Student: The target is a gamma-glutamylcyclotransferase family protein from an unclassified Rhizorhapis.

Target sequence: MTDPDLLFVYGSLRRSSDHPMAATLASGADYVGTATTQGALYRIDWYPGLVRTDDPGSVVNGDLFHLHSPENLLPLLDDYEECTNRFPQPHEYRREVTMVRCNGMNLSAWAYYYNHPVTSDMTLIWHNV

Starting binder: MTKEELTEEFKRQWDELIERHGEVKQEAQENGATSESREELREIKNEIAFLYVDYQEQLEELN

Folding the sequences together gives this model.
């Protein structure tokens, strides 16, 4: 089994985002389509965080990208997501493989998961688009 | 400038911005985030994003 060359994004990297890093991703990847993954999405301050959950009906919407050169782009995205050794630990995000549903298929993709405990200050995002 | 030279300059600038970002982040974690530190972090992330876009455009121009 090899690491996936797909990336699932749900926040500032999404295609609809006006954040400049969405353009960064688009220049290094091909858009595959909208996708879902099993999990929960929380508002951490002003930005979202994906967490794993036991509820199989809990689903998060996002975009799926096929990375042209994952070995070149993922380290840069890891820096952007502050999960490299140049940032203090514990890191706020961690990159993990997850299963996504896209275009009627189940696919393996990278995703950035929130790496701290969810606290009462954080609110569940019910409908992300 | 060659593609190799352009890439090395990009990496140098990227590393400088990331180091600056990490320093601000560590200060905020040790001493508490402020409106000033939050704004600086946001500005640095924007600079990082624009640096990458500009780098990709320059690479394309060399082809």
């Amino acid at each position: 089994m090899t690491d996936p060359d797909l990336l699932f994004v749900y926040g500032s990297l999404r295609r609809s985002s006006d954040h400049p890093m969405a353009a960064t991703l688009a220049s290094g990847a091909d858009y595959v389509g909208t996708a879902t993954t099993q999990g929960a999405l929380y508002r951490i301050d002003w930005y979202p965080g994906l967490v794993r959950t036991d509820d199989p009906g809990s689903v998060v919407n996002g975009d799926l990208f096929h990375l042209h050169s994952p070995e070149n782009l993922l380290p840069l995205l890891d820096d952007y997501e502050e999960c490299t050794n140049r940032f203090p630990q514990p890191h706020e995000y961690r990159r993990e493989v997850t299963m996504v549903r896209c275009n009627g298929m189940n696919l393996s993709a990278w995703a950035y998961y929130y790496n701290h405990p969810v606290t009462s200050d954080m609110t569940l995002i019910w409908h992300n688009v | 400038m060659t593609k190799e030279e352009l890439t090395e300059e990009f990496k140098r600038q990227w590393d400088e911005l990331i180091e600056r970002h990490g320093e601000v982040k560590q200060e905020a974690q040790e001493n508490g985030a402020t409106s000033e530190s939050r704004e600086e972090l946001r500005e640095i992330k924007n600079e990082i994003a624009f640096l990458y876009v500009d780098y990709q455009e320059q690479l394309e121009e060399l082809n």

All structures and effects on binding discussed here come from computation rather than experiment.

The first step is Q56T, in the binder's second helix, where the glutamine only grazes the target's S27. What happens?

Tutor: The design performs about the same in silico, so the starting binder remains the current lead. Threonine settles against S27, but that small contact apparently adds little.

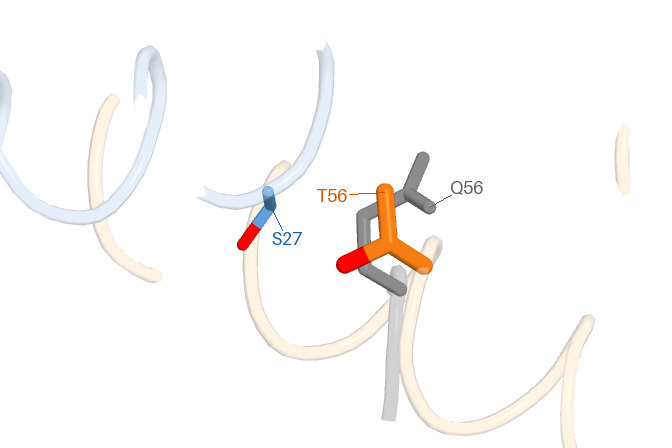
Binder change Q56T beside target S27, with the old side chain in gray, the new one in orange and the target in blue. These views use one predicted model apiece and draw its polar contacts as dashes; the description keeps to bonds found in a majority of the models.

Student: In the first helix, binder K25 lies against target E82 and P88 and forms a salt bridge with E82. What does K25R do?

Tutor: It is expected to be a far stronger binder, and becomes the current lead. Arginine keeps the E82 bridge and P88 contact while also bridging to target E92, probably because its broad guanidinium group can span these acids. Elsewhere, binder Q26 meets P88, binder Q29 hydrogen-bonds to the target's P90 backbone, and binder R42 meets target W46. Binder F10 loses target L76, and binder A49 loses its backbone hydrogen bond to target T24.

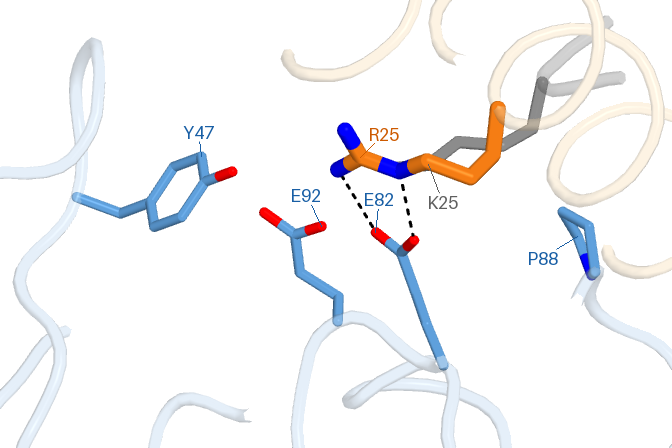
K25R among target Y47, E82, P88 and E92.

Student: Next come I18V and R42M together. Binder I18 touches target D79, R86 and F87, while binder R42 rests on target W46.

Tutor: Predicted binding is essentially unchanged, and neither change is kept. Both replacements reach the same partners, though binder D15 loses its backbone hydrogen bond with R86. The contact with W46 seems not to require a positive charge.

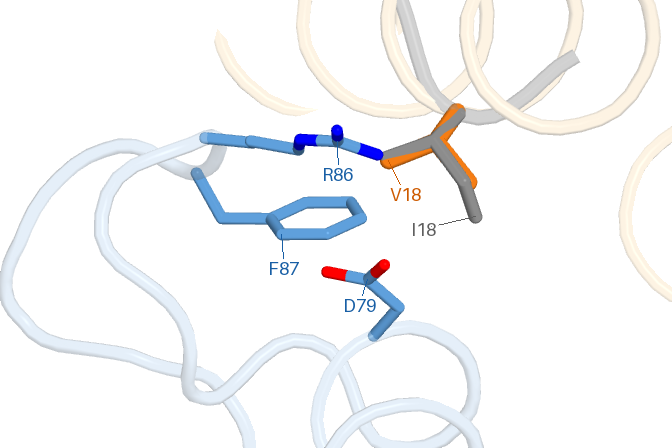
I18V with target D79, R86 and F87.

Student: Binder K45 lies along target Y80, hydrogen-bonds to its backbone and makes a salt bridge with target E82. How does K45Y fare?

Tutor: It underperforms badly in silico and is dropped. No reliable bound arrangement emerges, so there are no new contacts to describe. A bulky, neutral ring presumably cannot replace a flexible chain whose charged tip serves both a backbone carbonyl and an acid.

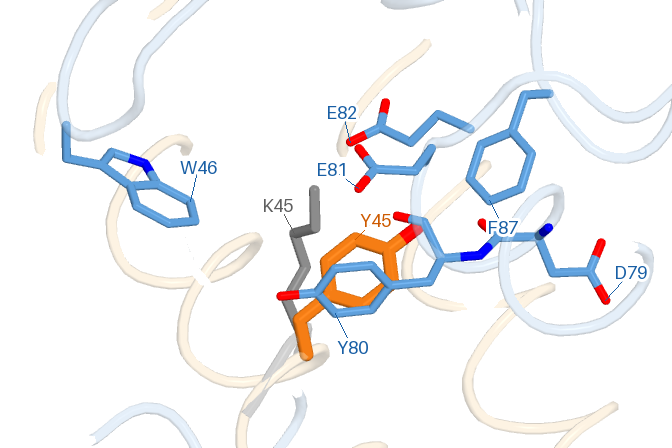
K45Y laid onto the earlier design's pose, with target W46, Y80, E82 and F87.

Student: And K45N, putting a small polar residue in place of that lysine beside target Y80 and E82?

Tutor: This is also expected to be a much weaker binder than the current lead, and its placement is uncertain. Asparagine is short and uncharged. Taken with tyrosine, it suggests that lysine's reach and charge are what matter, and K45 stays.

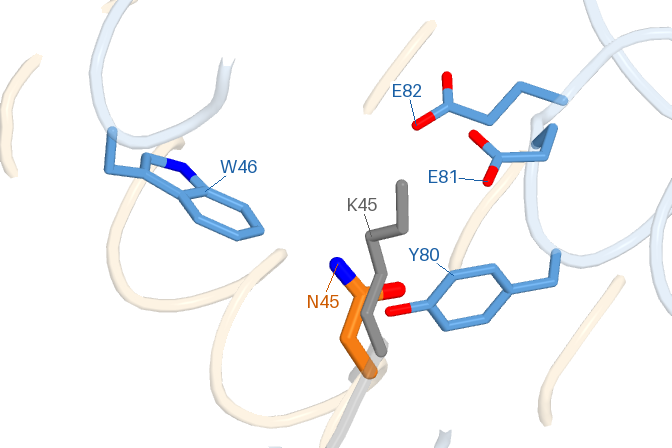
K45N near target W46, Y80, E81 and E82.

Student: What about R38A with Y52H? Binder R38 touches target D45 and W46, with a salt bridge to D45, and binder Y52 sits against target T24 and L76.

Tutor: The pair underperforms by a wide margin in silico and is discarded. Alanine makes no lasting target contact, while histidine touches and hydrogen-bonds to T24 but leaves L76. Losing the salt bridge, the hydrophobic contact or both could be responsible.

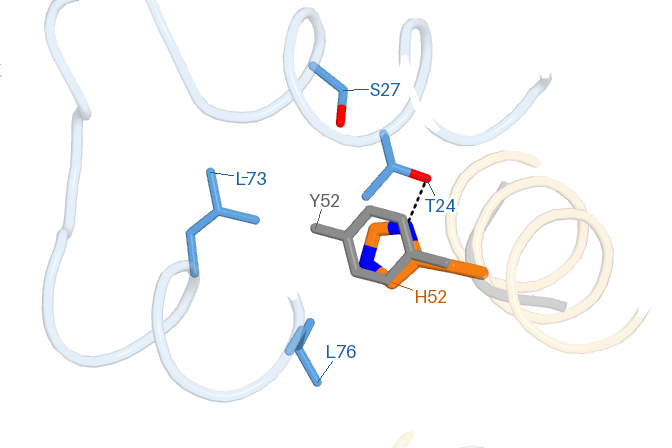
Y52H with target T24, S27, L73 and L76.

Student: Binder D15 holds target R86 through a salt bridge and a backbone hydrogen bond. What follows from D15M?

Tutor: A weaker binder is expected, so aspartate stays. Methionine still leans on R86, but both polar interactions disappear. Simple contact with this arginine appears to be worth less than pairing with its charge.

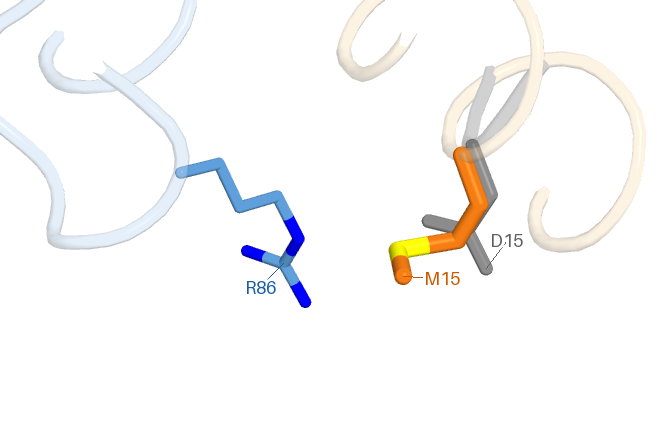
D15M beside target R86.

Student: Binder H21 nestles against target E82 and F87 and hydrogen-bonds to E82. How does H21Y compare?

Tutor: It underperforms the current lead severely in silico and is set aside. Tyrosine makes the same kinds of contact, yet binder R25 and Q26 both lose target P88, and binder D15 loses its backbone hydrogen bond with target R86. The larger ring may be pushing this target loop away from the helix.

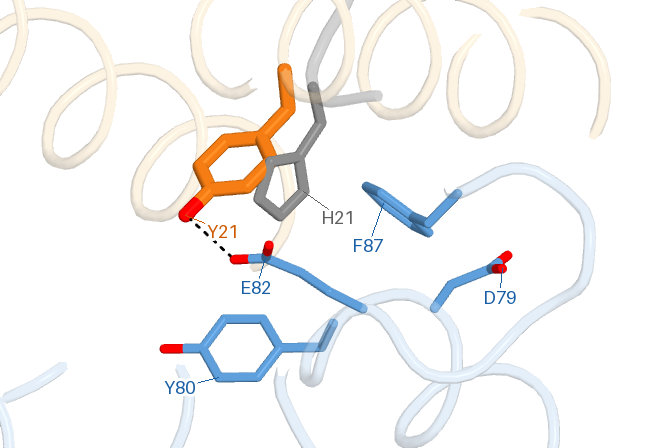
H21Y among target D79, Y80, E82 and F87.

Student: The next step combines Q26W and Y52L. Binder Q26 touches target P88, and binder Y52 touches target T24 and L76.

Tutor: The computed result is about level, leaving the current lead in place. Tryptophan reaches target F87 as well as P88, while leucine retains only T24. Binder F10 gains target L76, binder V53 gains target A23, and binder Q56 hydrogen-bonds to the T24 backbone. However, binder R25 no longer lies against target E92, and binder Q29 loses its bond to target P90. These gains and losses may cancel.

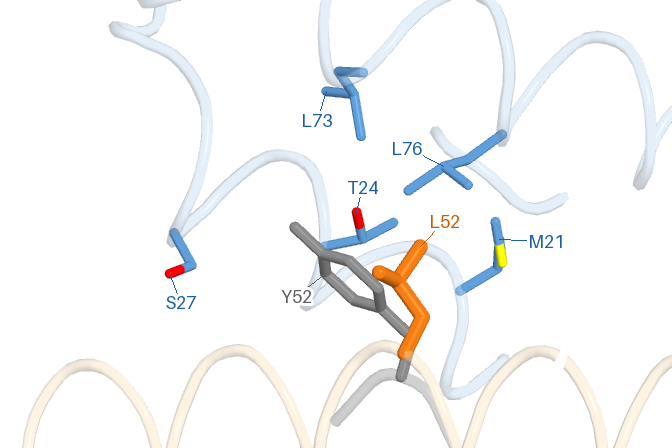
Y52L with target M21, T24, S27, L73 and L76.

Student: Suppose H21R comes with Y52V. That alters the binder's histidine at target E82 and F87, and its tyrosine at target T24 and L76.

Tutor: That variant is expected to be a far weaker binder and is not kept. The complex cannot be modelled with confidence. Arginine might be too long for its site despite the nearby acid, or valine too short for its own, but this step cannot separate them.

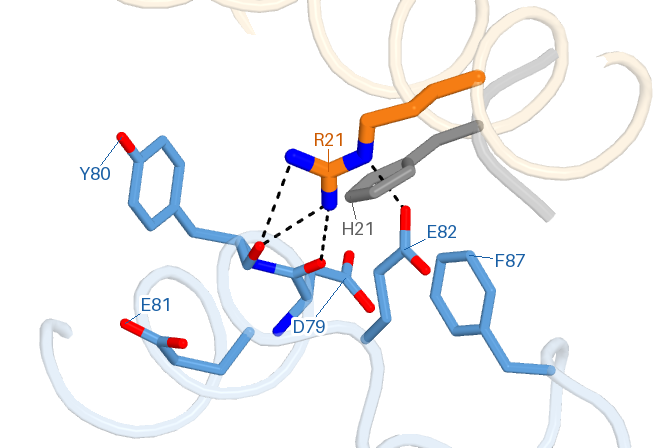
H21R near target D79, Y80, E81, E82 and F87.

Student: How about R38K with N46L? Binder R38 bridges to target D45 and touches target W46, while binder N46 hydrogen-bonds to target H19.

Tutor: Together they outperform in silico, and both enter the current lead. Lysine preserves the contact and salt bridge with D45, though it lets go of W46. Leucine trades the hydrogen bond for a fit against target H19 and P20. Covering those rings with a nonpolar side chain is a plausible benefit, although neither change is tested alone.

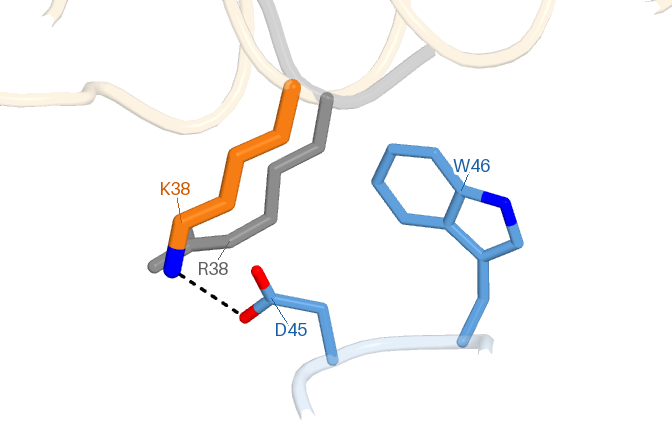
R38K beside target D45 and W46.

Student: Now Q29D and K38I. Binder Q29 touches target P88 and hydrogen-bonds to the target's P90 backbone, and binder K38 pairs with target D45.

Tutor: In silico this underperforms heavily, with no trustworthy placement on the target, so both are rejected. Isoleucine cannot form a salt bridge, and aspartate's side chain cannot donate a hydrogen bond to a backbone carbonyl. Either loss could explain the result.

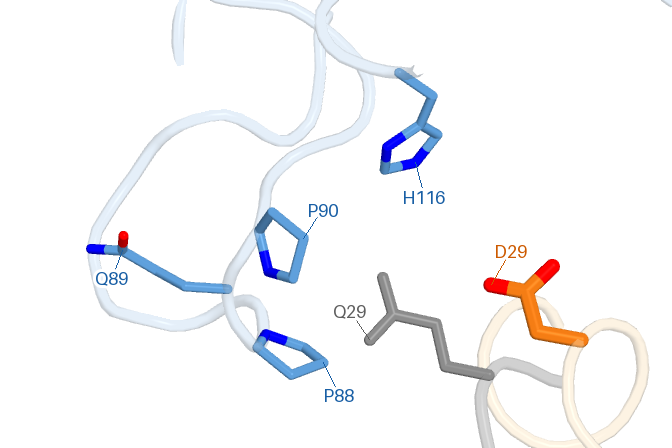
Q29D with target P88, Q89, P90 and H116.

Student: Binder L41 makes only glancing contact with target W46. What does L41W bring?

Tutor: It is expected to be a much weaker binder, so leucine remains. Tryptophan contacts target W46, Y47 and E82 and hydrogen-bonds to E82, while binder K38 also reaches W46. These added contacts do not explain the decline. Crowding around E82, already engaged by binder R25 and K45, is one possibility.

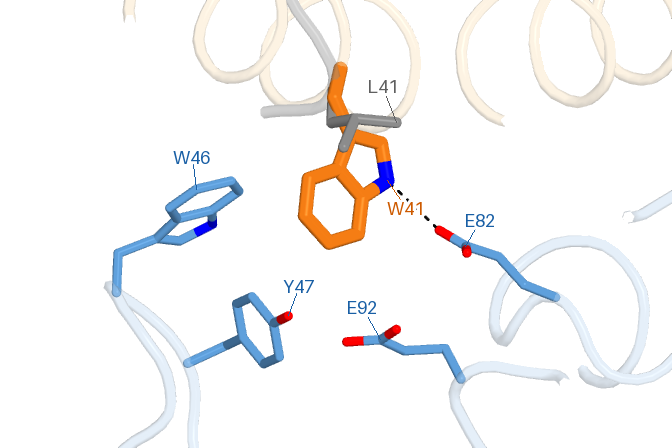
L41W among target W46, Y47, E82 and E92.

Student: What about H21L, replacing the binder histidine that touches target E82 and F87 and hydrogen-bonds to E82?

Tutor: This one is expected to be a stronger binder and takes over as the current lead. Leucine stays against E82 and F87 without the hydrogen bond. A moderately sized nonpolar group probably suits the phenyl ring and the glutamate's carbon chain. Since tyrosine keeps the bond and fares poorly, fit seems to matter more here.

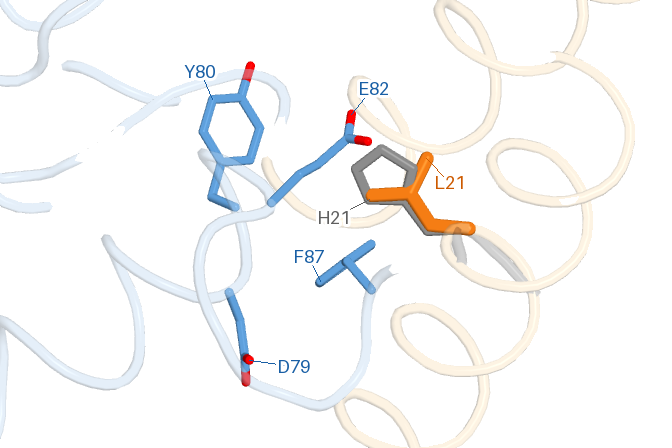
H21L with target D79, Y80, E82 and F87.

Student: Binder R42 still rests on target W46. Does R42K make a difference?

Tutor: Hardly any is predicted, and arginine is retained. Lysine touches W46 too, and binder K38 and L41 now join it there. As with methionine earlier, a long side chain seems sufficient to cover the tryptophan.

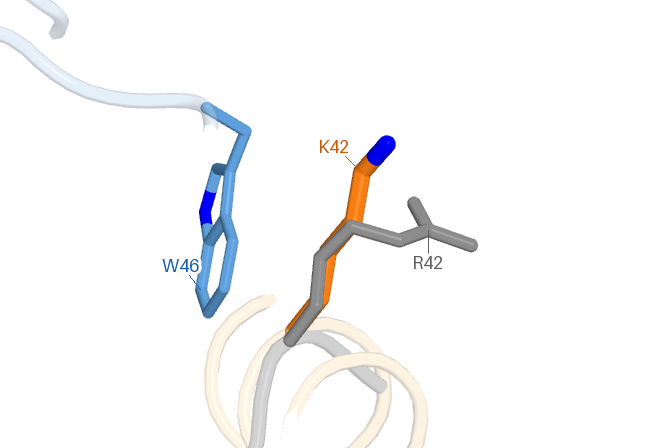
R42K beside target W46.

Student: And I18N, where the binder's isoleucine sits among target D79, R86 and F87?

Tutor: It underperforms in silico, so isoleucine stays. Asparagine has the same neighbours, and binder D15 loses its backbone hydrogen bond with R86. That bond also vanishes in the valine-containing variant without a clear cost, so reduced hydrophobicity beside F87 is the likelier cause.

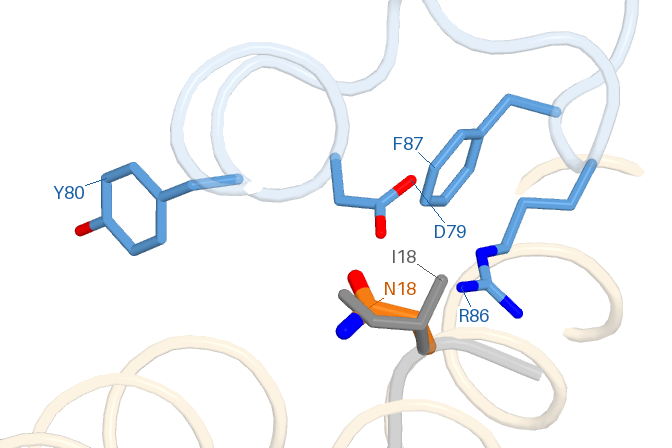
I18N among target D79, Y80, R86 and F87.

Student: In the current lead, binder Y52 touches target T24 and L76 and hydrogen-bonds to target S27. What happens with Y52F?

Tutor: The two designs are roughly tied in silico, and tyrosine is kept. Phenylalanine gives up the S27 bond but adds target M21 and L73. Binder F10 meets L76, binder V53 meets target A23, and binder Q56 bonds to the T24 backbone. Broader nonpolar contact may offset the missing hydroxyl.

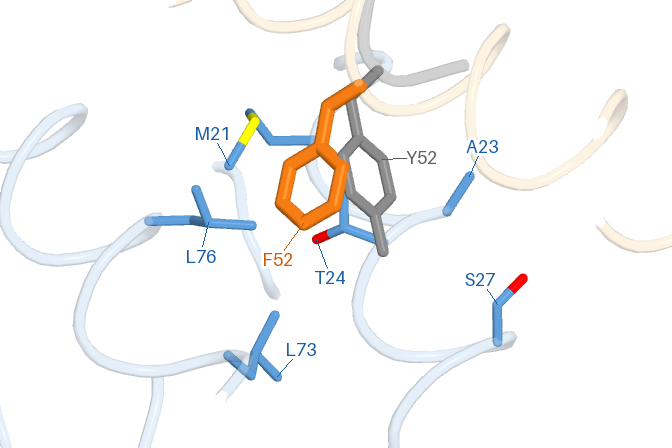
Y52F with target M21, A23, T24, S27, L73 and L76.

Student: Then what of Y52M, which removes the ring from that same site by target T24, S27 and L76?

Tutor: Binding is expected to be similar, so the current lead holds. Methionine fits against target M21, T24 and L76, and binder Q56 again bonds to the T24 backbone. This patch appears to accept a sizeable hydrophobic group whether or not it is aromatic.

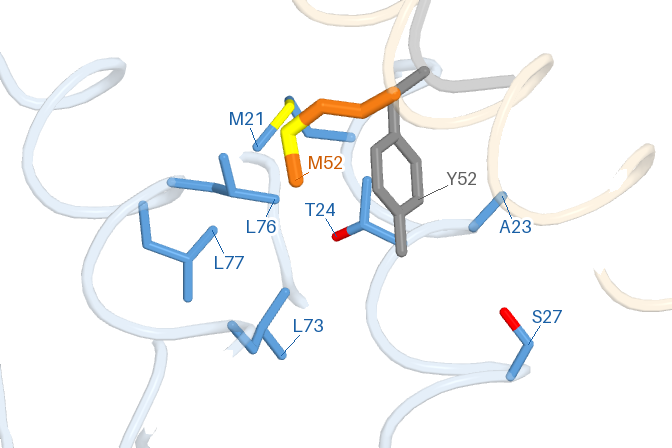
Y52M near target M21, T24, S27, L73 and L76.

Student: Binder A49 is tucked against target P20 and M21. How does A49F turn out?

Tutor: It is expected to be a weaker binder and is not adopted. Phenylalanine touches the same residues, but binder L46 and V53 both lose P20. The ring probably acts as a wedge where alanine lets the helix sit close.

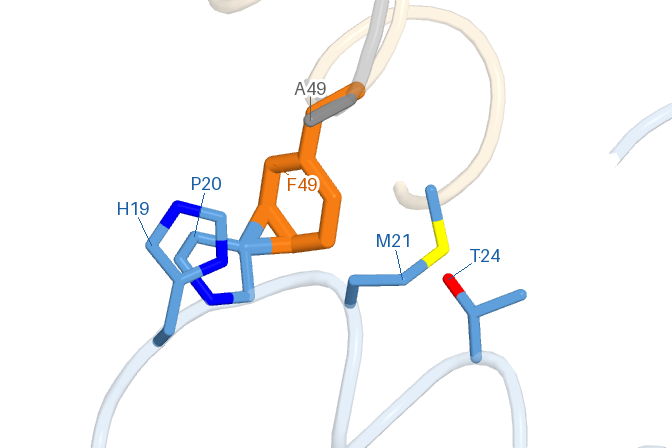
A49F with target H19, P20, M21 and T24.

Student: Which design comes out best overall?

Tutor: The current lead, carrying H21L, K25R, R38K and N46L. It is expected to be a far stronger binder than the starting design, and its interface is predicted with confidence.

Final binder: MTKEELTEEFKRQWDELIERLGEVRQEAQENGATSESKEELREIKLEIAFLYVDYQEQLEELN

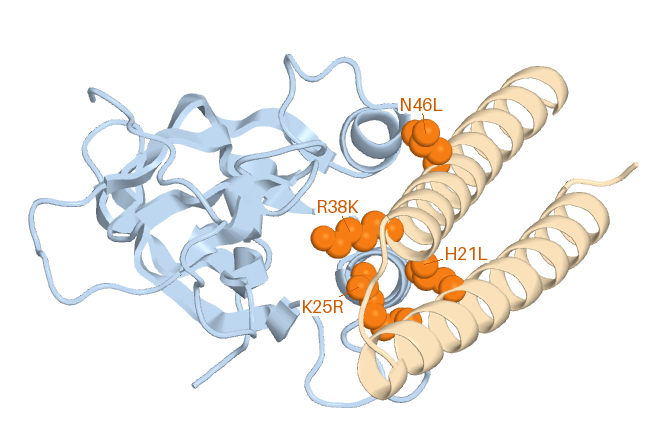
The whole final complex, with the target in pale blue, the binder in pale orange and the side chains that differ from the start as orange spheres.

Student: So what does this target want from a binder?

Tutor: The predictions favor matched charges around snug nonpolar contacts. On the binder's first helix, that means arginine at 25 for target E82 and E92, and aspartate at 15 for target R86. Moderately sized hydrophobic residues at 18 and 21 sit against target F87. Binder Q29 reaches the target's P90 backbone, and binder W14, never varied, covers target L76 and D79.

On the second helix, they favor lysine at 45 for target Y80 and E82, and a small residue at 49 against target P20 and M21. A positive charge at 38 for target D45 and leucine at 46 for target H19 and P20 also look useful, though that evidence comes from paired changes. Binder positions 42 and 56 tolerate the alternatives tried, and 52 accepts tyrosine, phenylalanine or methionine.

The predictions disfavor removing the salt bridges, putting a polar residue such as asparagine at 18, or placing large aromatic side chains at 21, 41 or 49, even when they add contacts.